Client: This site on the TusC homolog mixes oily leucines and alanines with charged arginines and carboxylates. How can a minibinder cover the first kind while accommodating the second?

The target is: MNSIGFIFRSSPHSTSRGREGVDALLATAALEDNIKVCFLGAGVLQLLSDQDTQAIGTKNYVPMFGLFELYDIDDIYVCEASLSRYGIGVDDLMIEAQVVSPQVLAGVFNTCQSLLTF

The starting binder is: GLKEKIKLLIDAISILIKIYLRELKNRDDFVIDLNDPDDITLAKIYGNSYGLDGLKDLINKFIKRLIKVIKEYEEEDGDDDDN

Structure prediction before any mutation:
């Protein structure tokens, strides 16, 4: 299986890497079917609601992540250790994602043919 | 059709190359901090390599596919001009 992995680890308020990653992801999704997406570290902040992102002064990525459904991107993973570190509950996330341990993340994404980090 | 696929490939390659060149110039990115559990997780995913290799690999994959699609388009004897 030739999966392409997109790993979002950057804080939305400290860099534009997350926005660039979404642009790259959507352009790739128009061409590829086997996409896996992961949010870990400060990247999990990108999954918060409009109220939470506006309160911390970050850009709201929720409308862009709605395109995951349009492109049939279902392999979306979130690091449980990262959620715990930032005090984020699963109910705070604006998308459906598989909340998994760091060890599971490593196992899933070690099999990807290409890995891009944002 | 083939013409549309060529446009999608050119667009994707352009986006990826812009990101690659910016990351290459900045050189500030994926230093592993062994005190940061998220960086340890990334190290397990990448071993000792960092994310620029994946970006380069994807760009190369799309360039190879673009060349193949262009050859297929030319073999269909498509007329590029108004004749």
């Amino acid at each position: 299986m030739n999966s392409i992995g997109f790993i979002f680890r950057s804080s939305p308020h400290s860099t534009s890497r997350g926005r660039e990653g979404v642009d790259a992801l959507l352009a790739t999704a128009a061409l590829e079917d086997n996409i896996k997406v992961c949010f870990l570290g400060a990247g999990v902040l990108q999954l918060l609601s409009d109220q939470d992102t506006q309160a911390i002064g970050t850009k709201n990525y929720v409308p862009m992540f709605g395109l995951f459904e349009l492109y049939d991107i279902d392999d979306i993973y979130v690091c449980e250790a990262s959620l715990s570190r930032y005090g984020i509950g699963v109910d705070d996330l604006m998308i459906e994602a598989q909340v998994v341990s760091p060890q599971v993340l490593a196992g899933v994404f070690n099999t990807c043919q290409s890995l891009l980090t944002f | 059709g083939l013409k549309e696929k060529i446009k999608l490939l050119i667009d994707a390659i352009s986006i990826l190359i812009k990101i690659y060149l910016r990351e290459l110039k900045n050189r500030d990115d994926f230093v592993i901090d062994l005190n940061d559990p998220d960086d340890i997780t990334l190290a397990k995913i990448y071993g000792n390599s960092y994310g620029l290799d994946g970006l380069k690999d994807l760009i190369n994959k799309f360039i190879k596919r673009l060349i193949k699609v262009i050859k297929e388009y030319e073999e269909e004897d498509g007329d590029d001009d108004d004749n």

Consultant: We can compare each candidate with the current lead, the best design so far. Every complex here is a model, so structures and outcomes alike are predicted, not measured.

Client: Start with two binder edits: arginine in place of Ile15, which rests against target Asp23 and Ala24, and asparagine in place of Leu55, which meets target Leu116.

Consultant: Predicted binding is reduced. Arg15 forms a salt bridge with target Asp23 but leaves Ala24, while Asn55 still meets target Leu116. The charge pair may not repay the loss of two hydrophobic side chains.

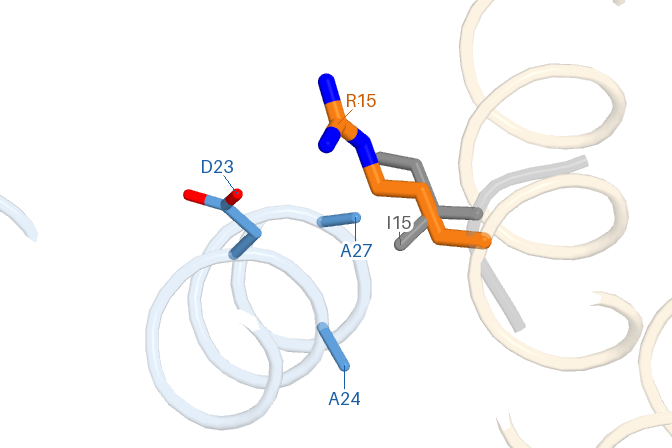
Arginine (orange) in place of binder Ile15 (gray), with target Asp23, Ala24 and Ala27 (blue). Throughout, dashed lines are the polar contacts of just the one model drawn; the text follows the consensus of the predictions, so the two can differ.

Client: What about glycine in place of Leu16, which grazes target Ala24 and Leu116, with tyrosine in place of Ile45, which contacts target Ala106 and Phe109?

Consultant: The modelled interaction gets far weaker, and the binder cannot be placed reliably. Glycine may destabilize the first helix, or tyrosine may crowd the second helix's contact surface.

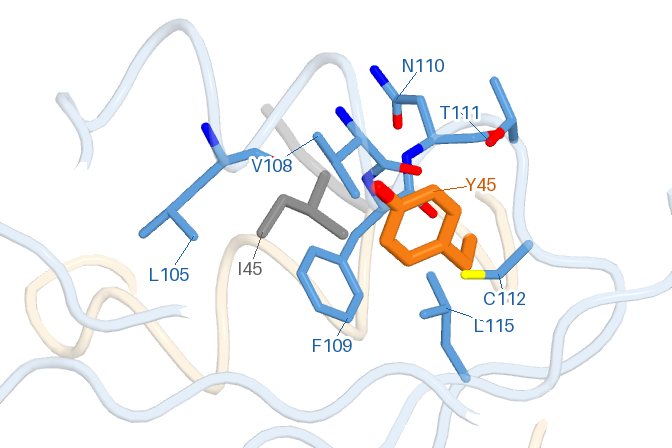
Tyrosine in place of binder Ile45, overlaid on the earlier pose near target Leu105, Phe109 and Leu115.

Client: Suppose we put tryptophan in place of Asp38, which bonds to target Ser82 and Arg85, and tryptophan in place of Gly54, which skims target Ser114 through Leu116.

Consultant: That reduces predicted binding. Trp38 lies against target Leu40, Cys79, Pro102, Leu105 and Phe109, and Trp54 against target Leu115. The added packing apparently fails to offset the bulk or the lost polar bonds.

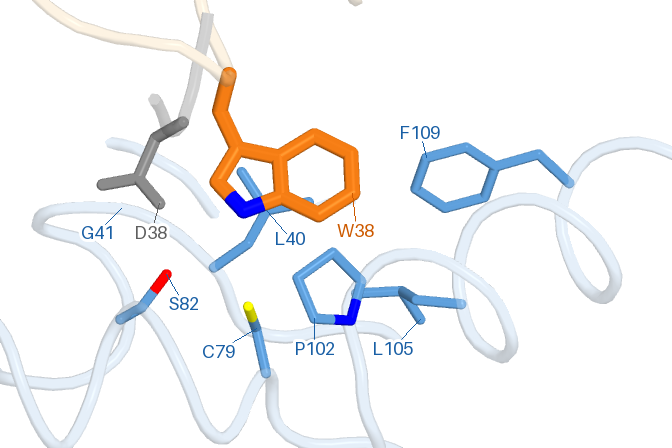
Tryptophan in place of binder Asp38, among target Leu40, Cys79, Pro102 and Phe109.

Client: And serine in place of that same Asp38, with lysine in place of Tyr46, which sits against target Ile7 and Leu115?

Consultant: Predicted binding is essentially unchanged, so the current lead stays. Ser38 keeps the hydrogen bond to target Ser82 and touches Leu40 and Cys79, while Lys46 has no lasting partner. Either the lost salt bridge and aromatic packing are dispensable, or serine compensates.

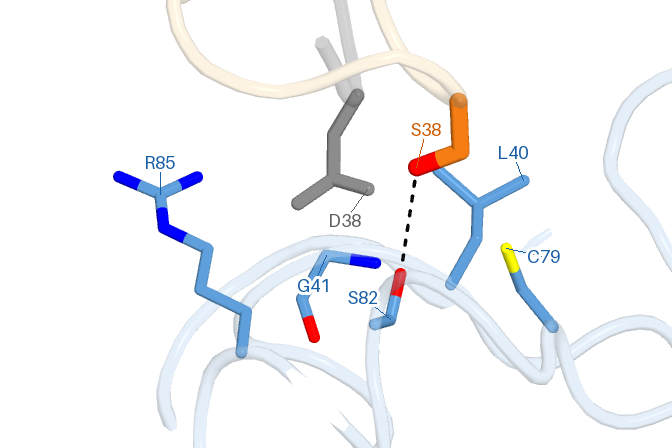
Serine in place of binder Asp38, with target Leu40, Cys79, Ser82 and Arg85.

Client: Next is arginine in place of Leu16, near target Ala24 and Leu116, and methionine in place of Phe30, a loop residue against target Thr117.

Consultant: Predicted binding is greatly reduced. No trustworthy arrangement emerges, so contacts cannot explain it. A charge at position 16 might disrupt the binder's own hydrophobic packing.

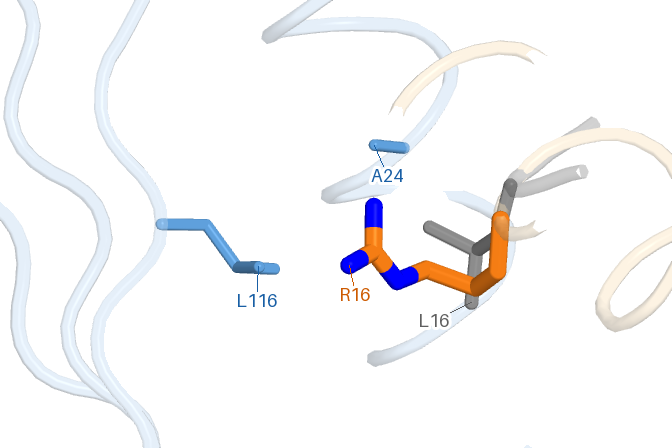
Arginine in place of binder Leu16, near target Ala24 and Leu116.

Client: On the third helix, what about glutamine in place of Lys61 and tyrosine in place of Arg65? Both originals pair with target Glu32, and Arg65 also hydrogen-bonds to target Leu31's backbone.

Consultant: The modelled interaction gets weaker. Gln61 only brushes target Glu32, and Tyr65 holds no steady contact. Leaving that carboxylate without either partner is the likely cost.

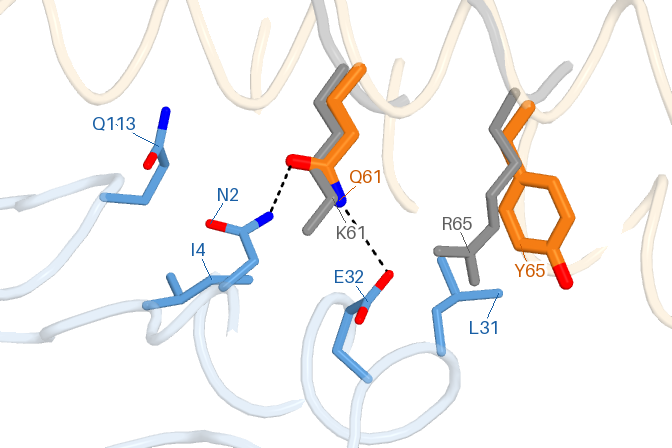
Glutamine and tyrosine in place of binder Lys61 and Arg65, near target Leu31 and Glu32.

Client: Consider tyrosine in place of Leu16, beside target Ala24 and Leu116, with arginine in place of Lys61, a partner of target Glu32.

Consultant: Predicted binding is reduced. Tyr16 hydrogen-bonds to target Thr28 and meets Leu116, but Arg61 forms no salt bridge. The first helix loses packing against target Ala27 and Glu20, perhaps because the larger ring displaces it.

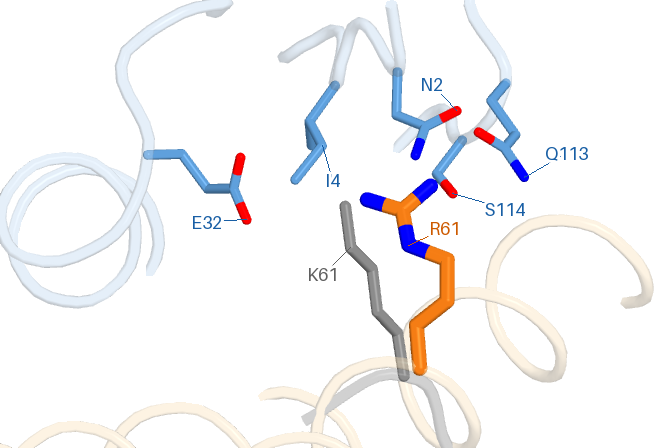
Arginine in place of binder Lys61, near target Ile4, Glu32 and Gln113.

Client: How about isoleucine in place of Leu55, against target Leu116, and glutamine in place of Arg65, which bonds to target Leu31 and Glu32?

Consultant: The modelled interaction holds about level, and neither edit is kept. Ile55 still covers target Leu116, and Gln65 hydrogen-bonds to target Glu32. A neutral donor may be enough for that carboxylate.

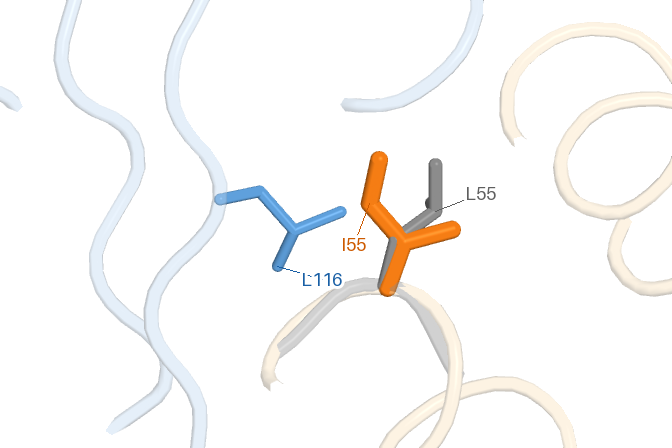
Isoleucine in place of binder Leu55, beside target Leu116.

Client: What of methionine in place of Leu9, which touches target Leu31, with glutamate in place of Lys44, which has no regular target partner?

Consultant: This candidate has reduced predicted binding. Met9 retains target Leu31, and Glu44 grazes target Ala106 and Asn110. Binder Ile19 leaves target Glu20, and binder Asp36 loses its salt bridge to target Arg85, but other packing appears, so the cause is unclear.

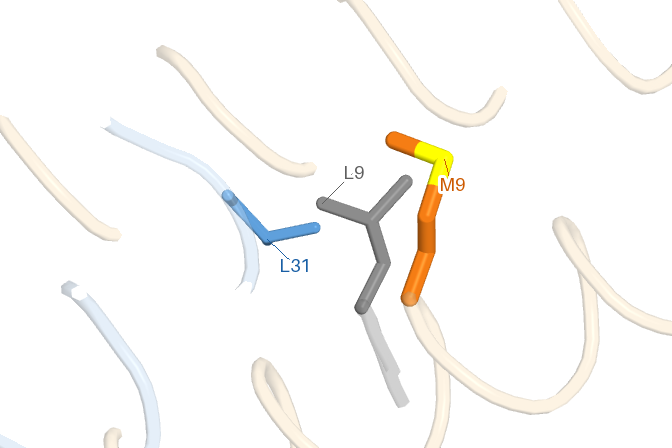
Methionine in place of binder Leu9, beside target Leu31.

Client: Now leucine in place of Asp57, which skims target Ser114, and isoleucine in place of Arg65, the partner of target Leu31 and Glu32?

Consultant: The modelled interaction weakens. Leu57 hardly reaches target Gln113 and Ser114, and the Ile65 side chain cannot hydrogen-bond to target Glu32. Alongside the tyrosine and glutamine candidates, this suggests position 65 benefits from a donor that reaches the carboxylate.

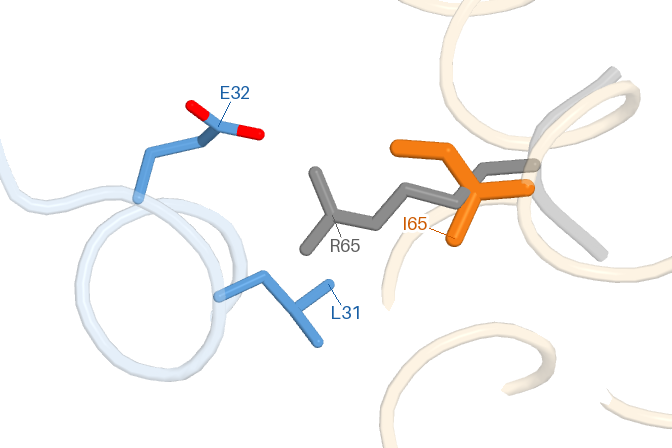
Isoleucine in place of binder Arg65, near target Leu31 and Glu32.

Client: Take glutamine in place of Leu16, by target Ala24 and Leu116, and valine in place of Phe62, which covers target Thr28, Leu31 and Glu32.

Consultant: Predicted binding is sharply reduced. The binder shifts, both new residues settle on target Leu31, and binder Leu8 and Ala12 lose their packing. A polar residue at 16 and a smaller one at 62 may undermine how the helices sit together.

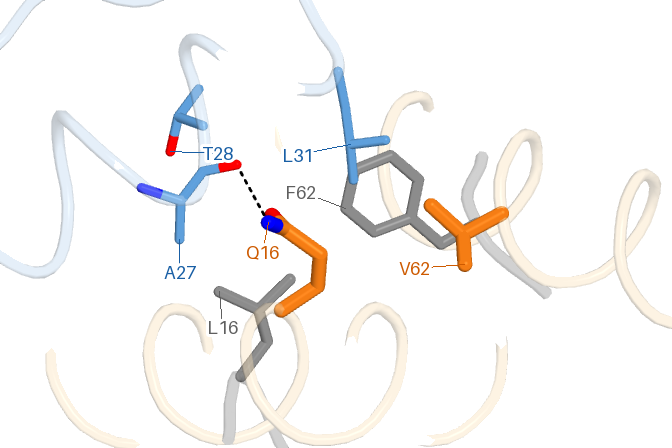
Valine and glutamine in place of binder Phe62 and Leu16, with the old binder overlaid on the new pose by target Ala27, Thr28 and Leu31.

Client: What about arginine in place of Glu23, which pairs with target Arg17 but lies near Glu20, and arginine in place of Ser49, a loop residue without a steady target contact?

Consultant: The modelled interaction gets stronger, and this becomes the current lead. Arg23 hydrogen-bonds to target Thr117's backbone and rests on Phe118, while Arg49 has no settled partner. Those contacts and relief from repulsion by target Glu20 may outweigh the new repulsion from target Arg17, though neither edit is tested alone.

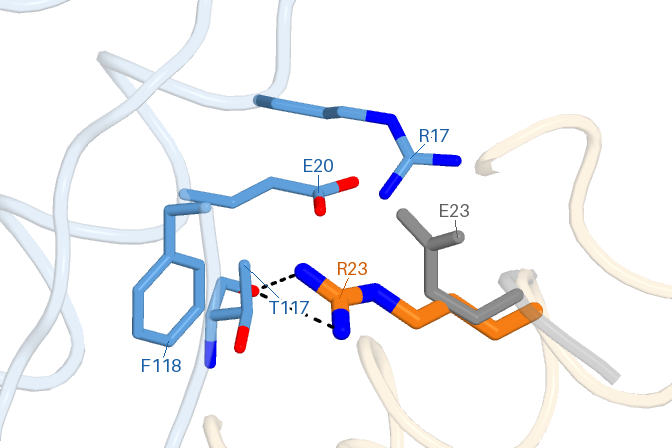
Arginine in place of binder Glu23, among target Arg17, Glu20, Thr117 and Phe118.

Client: From there, try isoleucine in place of Leu8, now against target Ala30 and Leu31, and leucine in place of Asp28, now paired with target Arg17.

Consultant: Predicted binding is about the same, so the current lead stands. Ile8 keeps only target Leu31, and Leu28 gives up the salt bridge. New contacts from binder Leu42 to target Thr117 and binder Arg49 to target Phe109's backbone may compensate.

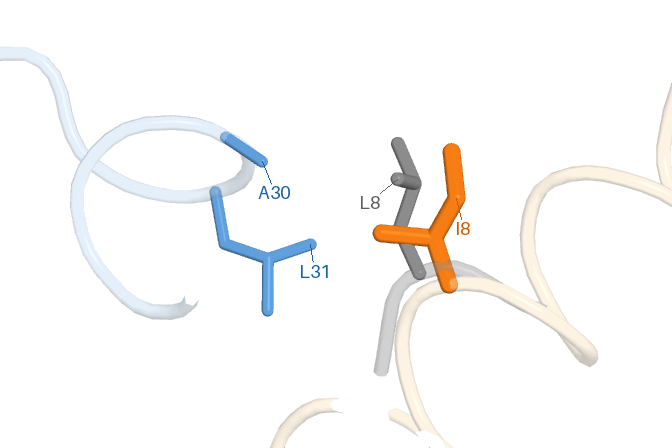
Isoleucine in place of binder Leu8, beside target Ala30 and Leu31.

Client: And valine in place of Ala12, against target Ala27, with glutamate in place of Asp38, which contacts target Gly41, Ser82 and Arg85?

Consultant: Together they weaken the modelled interaction. Val12 spreads onto target Thr28 and Leu31. Glu38 still bonds to target Ser82 but loses Arg85, and binder Leu42 leaves target Ile7 and Arg9. The serine candidate tolerates losing that salt bridge, so extra bulk at either position seems likelier to matter.

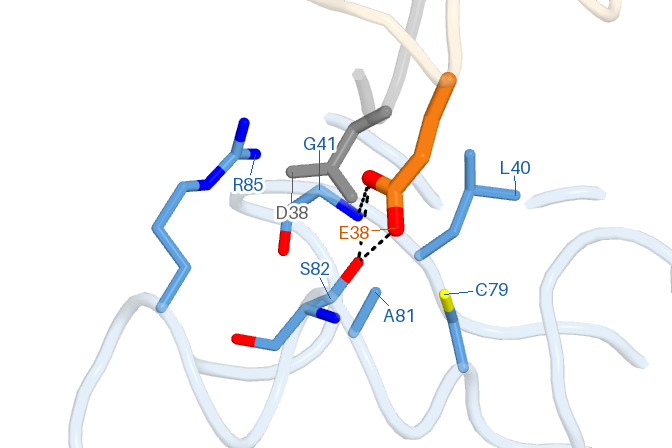
Glutamate in place of binder Asp38, with target Leu40, Cys79, Ser82 and Arg85.

Client: What happens with glutamate in place of Lys44, now grazing target Gln103, Ala106 and Asn110, plus isoleucine in place of Leu55, against target Leu116?

Consultant: Predicted binding is improved, and both edits join the current lead. Ile55 reaches target Phe118 as well as Leu116, Glu44 stays peripheral, and binder Arg49 bonds to target Phe109's backbone. The wider packing may help, but each edit appears earlier in a pair with no gain, so context probably matters.

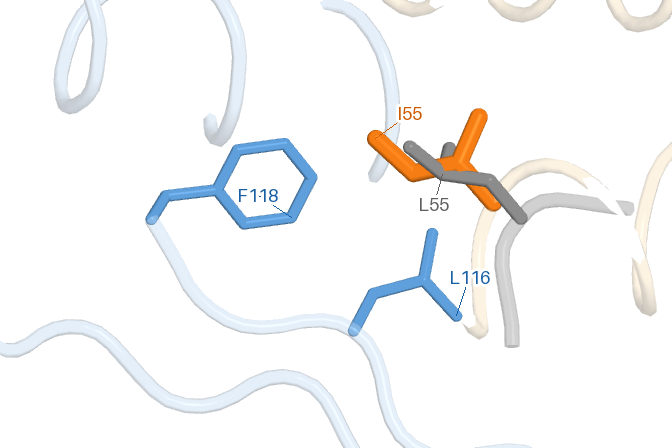
Isoleucine in place of binder Leu55, beside target Leu116 and Phe118.

Client: How about arginine in place of Lys5, which brushes target Leu31, and isoleucine in place of Lys61, now only skimming target Ile4, Glu32, Gln113 and Ser114?

Consultant: The modelled interaction scarcely changes, and neither edit carries forward. Arg5 finds no stable partner, and Ile61 grazes target Gln113 and Ser114. With Lys61 already lacking its salt bridge, there is probably little to lose.

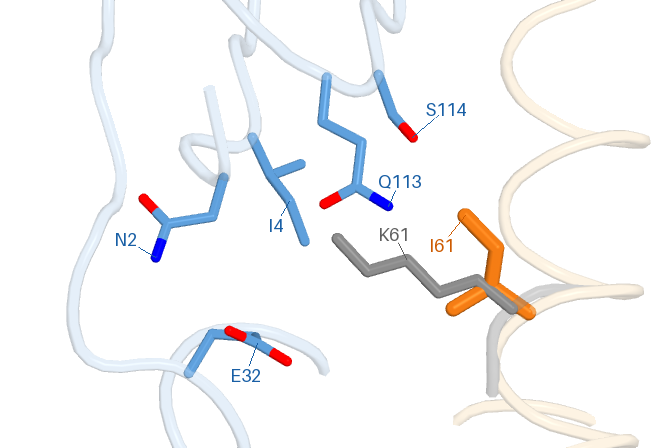
Isoleucine in place of binder Lys61, near target Glu32, Gln113 and Ser114.

Client: Consider isoleucine in place of Lys5, near target Leu31, and lysine in place of Ile45, now nestled among target Ile7, Leu105, Ala106, Phe109 and Leu115.

Consultant: Predicted binding is reduced. Ile5 remains marginal, while Lys45 keeps only target Ala106, and binder Thr41 and Leu42 lose earlier contacts. A charged side chain probably suits this hydrophobic patch poorly.

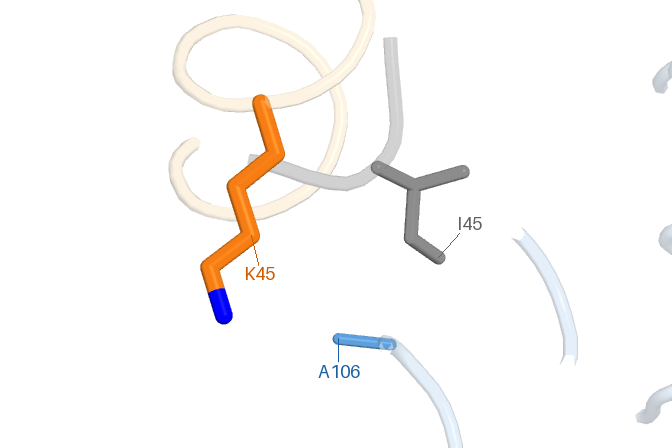
Lysine in place of binder Ile45, near target Ala106, with the old binder overlaid on the new pose.

Client: Which design comes out best overall?

Consultant: The current lead, carrying Arg23, Glu44, Arg49 and Ile55. Its predicted binding is greatly improved over the start, and its interface is modelled with confidence. In this complex, Arg49 lies on target Leu115 and hydrogen-bonds to the backbones of target Phe109, Asn110 and Cys112.

Its sequence is: GLKEKIKLLIDAISILIKIYLRRLKNRDDFVIDLNDPDDITLAEIYGNRYGLDGIKDLINKFIKRLIKVIKEYEEEDGDDDDN

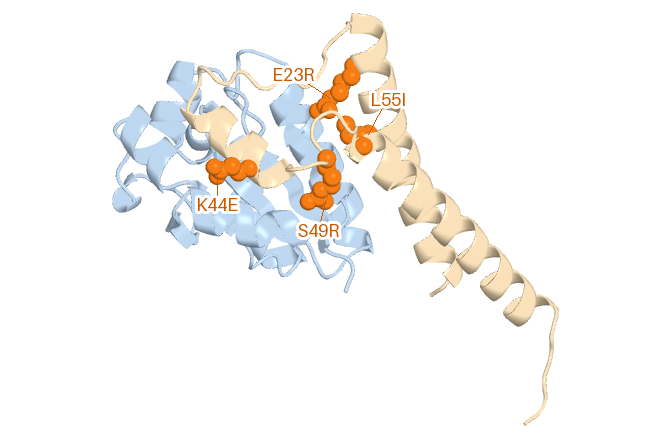
The whole final complex, with the target pale blue, the binder pale orange and side chains that differ from the start as orange spheres.

Client: So what does this target want from a binder?

Consultant: The edits come in pairs, so single preferences are inferences. The predictions favor a hydrophobic center: binder Ile45 in the patch around target Phe109, Ile55 over target Leu116 and Phe118, and Phe62 by target Leu31, with Leu16 probably supporting the fold.

Around it, they favor arginines at binder positions 23 and 49 that reach the target backbone, a short polar residue at 38 for target Ser82, and a hydrogen-bond donor at 65 for target Glu32. They disfavor replacing Leu16, putting lysine or tyrosine at 45, enlarging 38, and trading hydrophobic side chains at 15 and 55 for polar ones.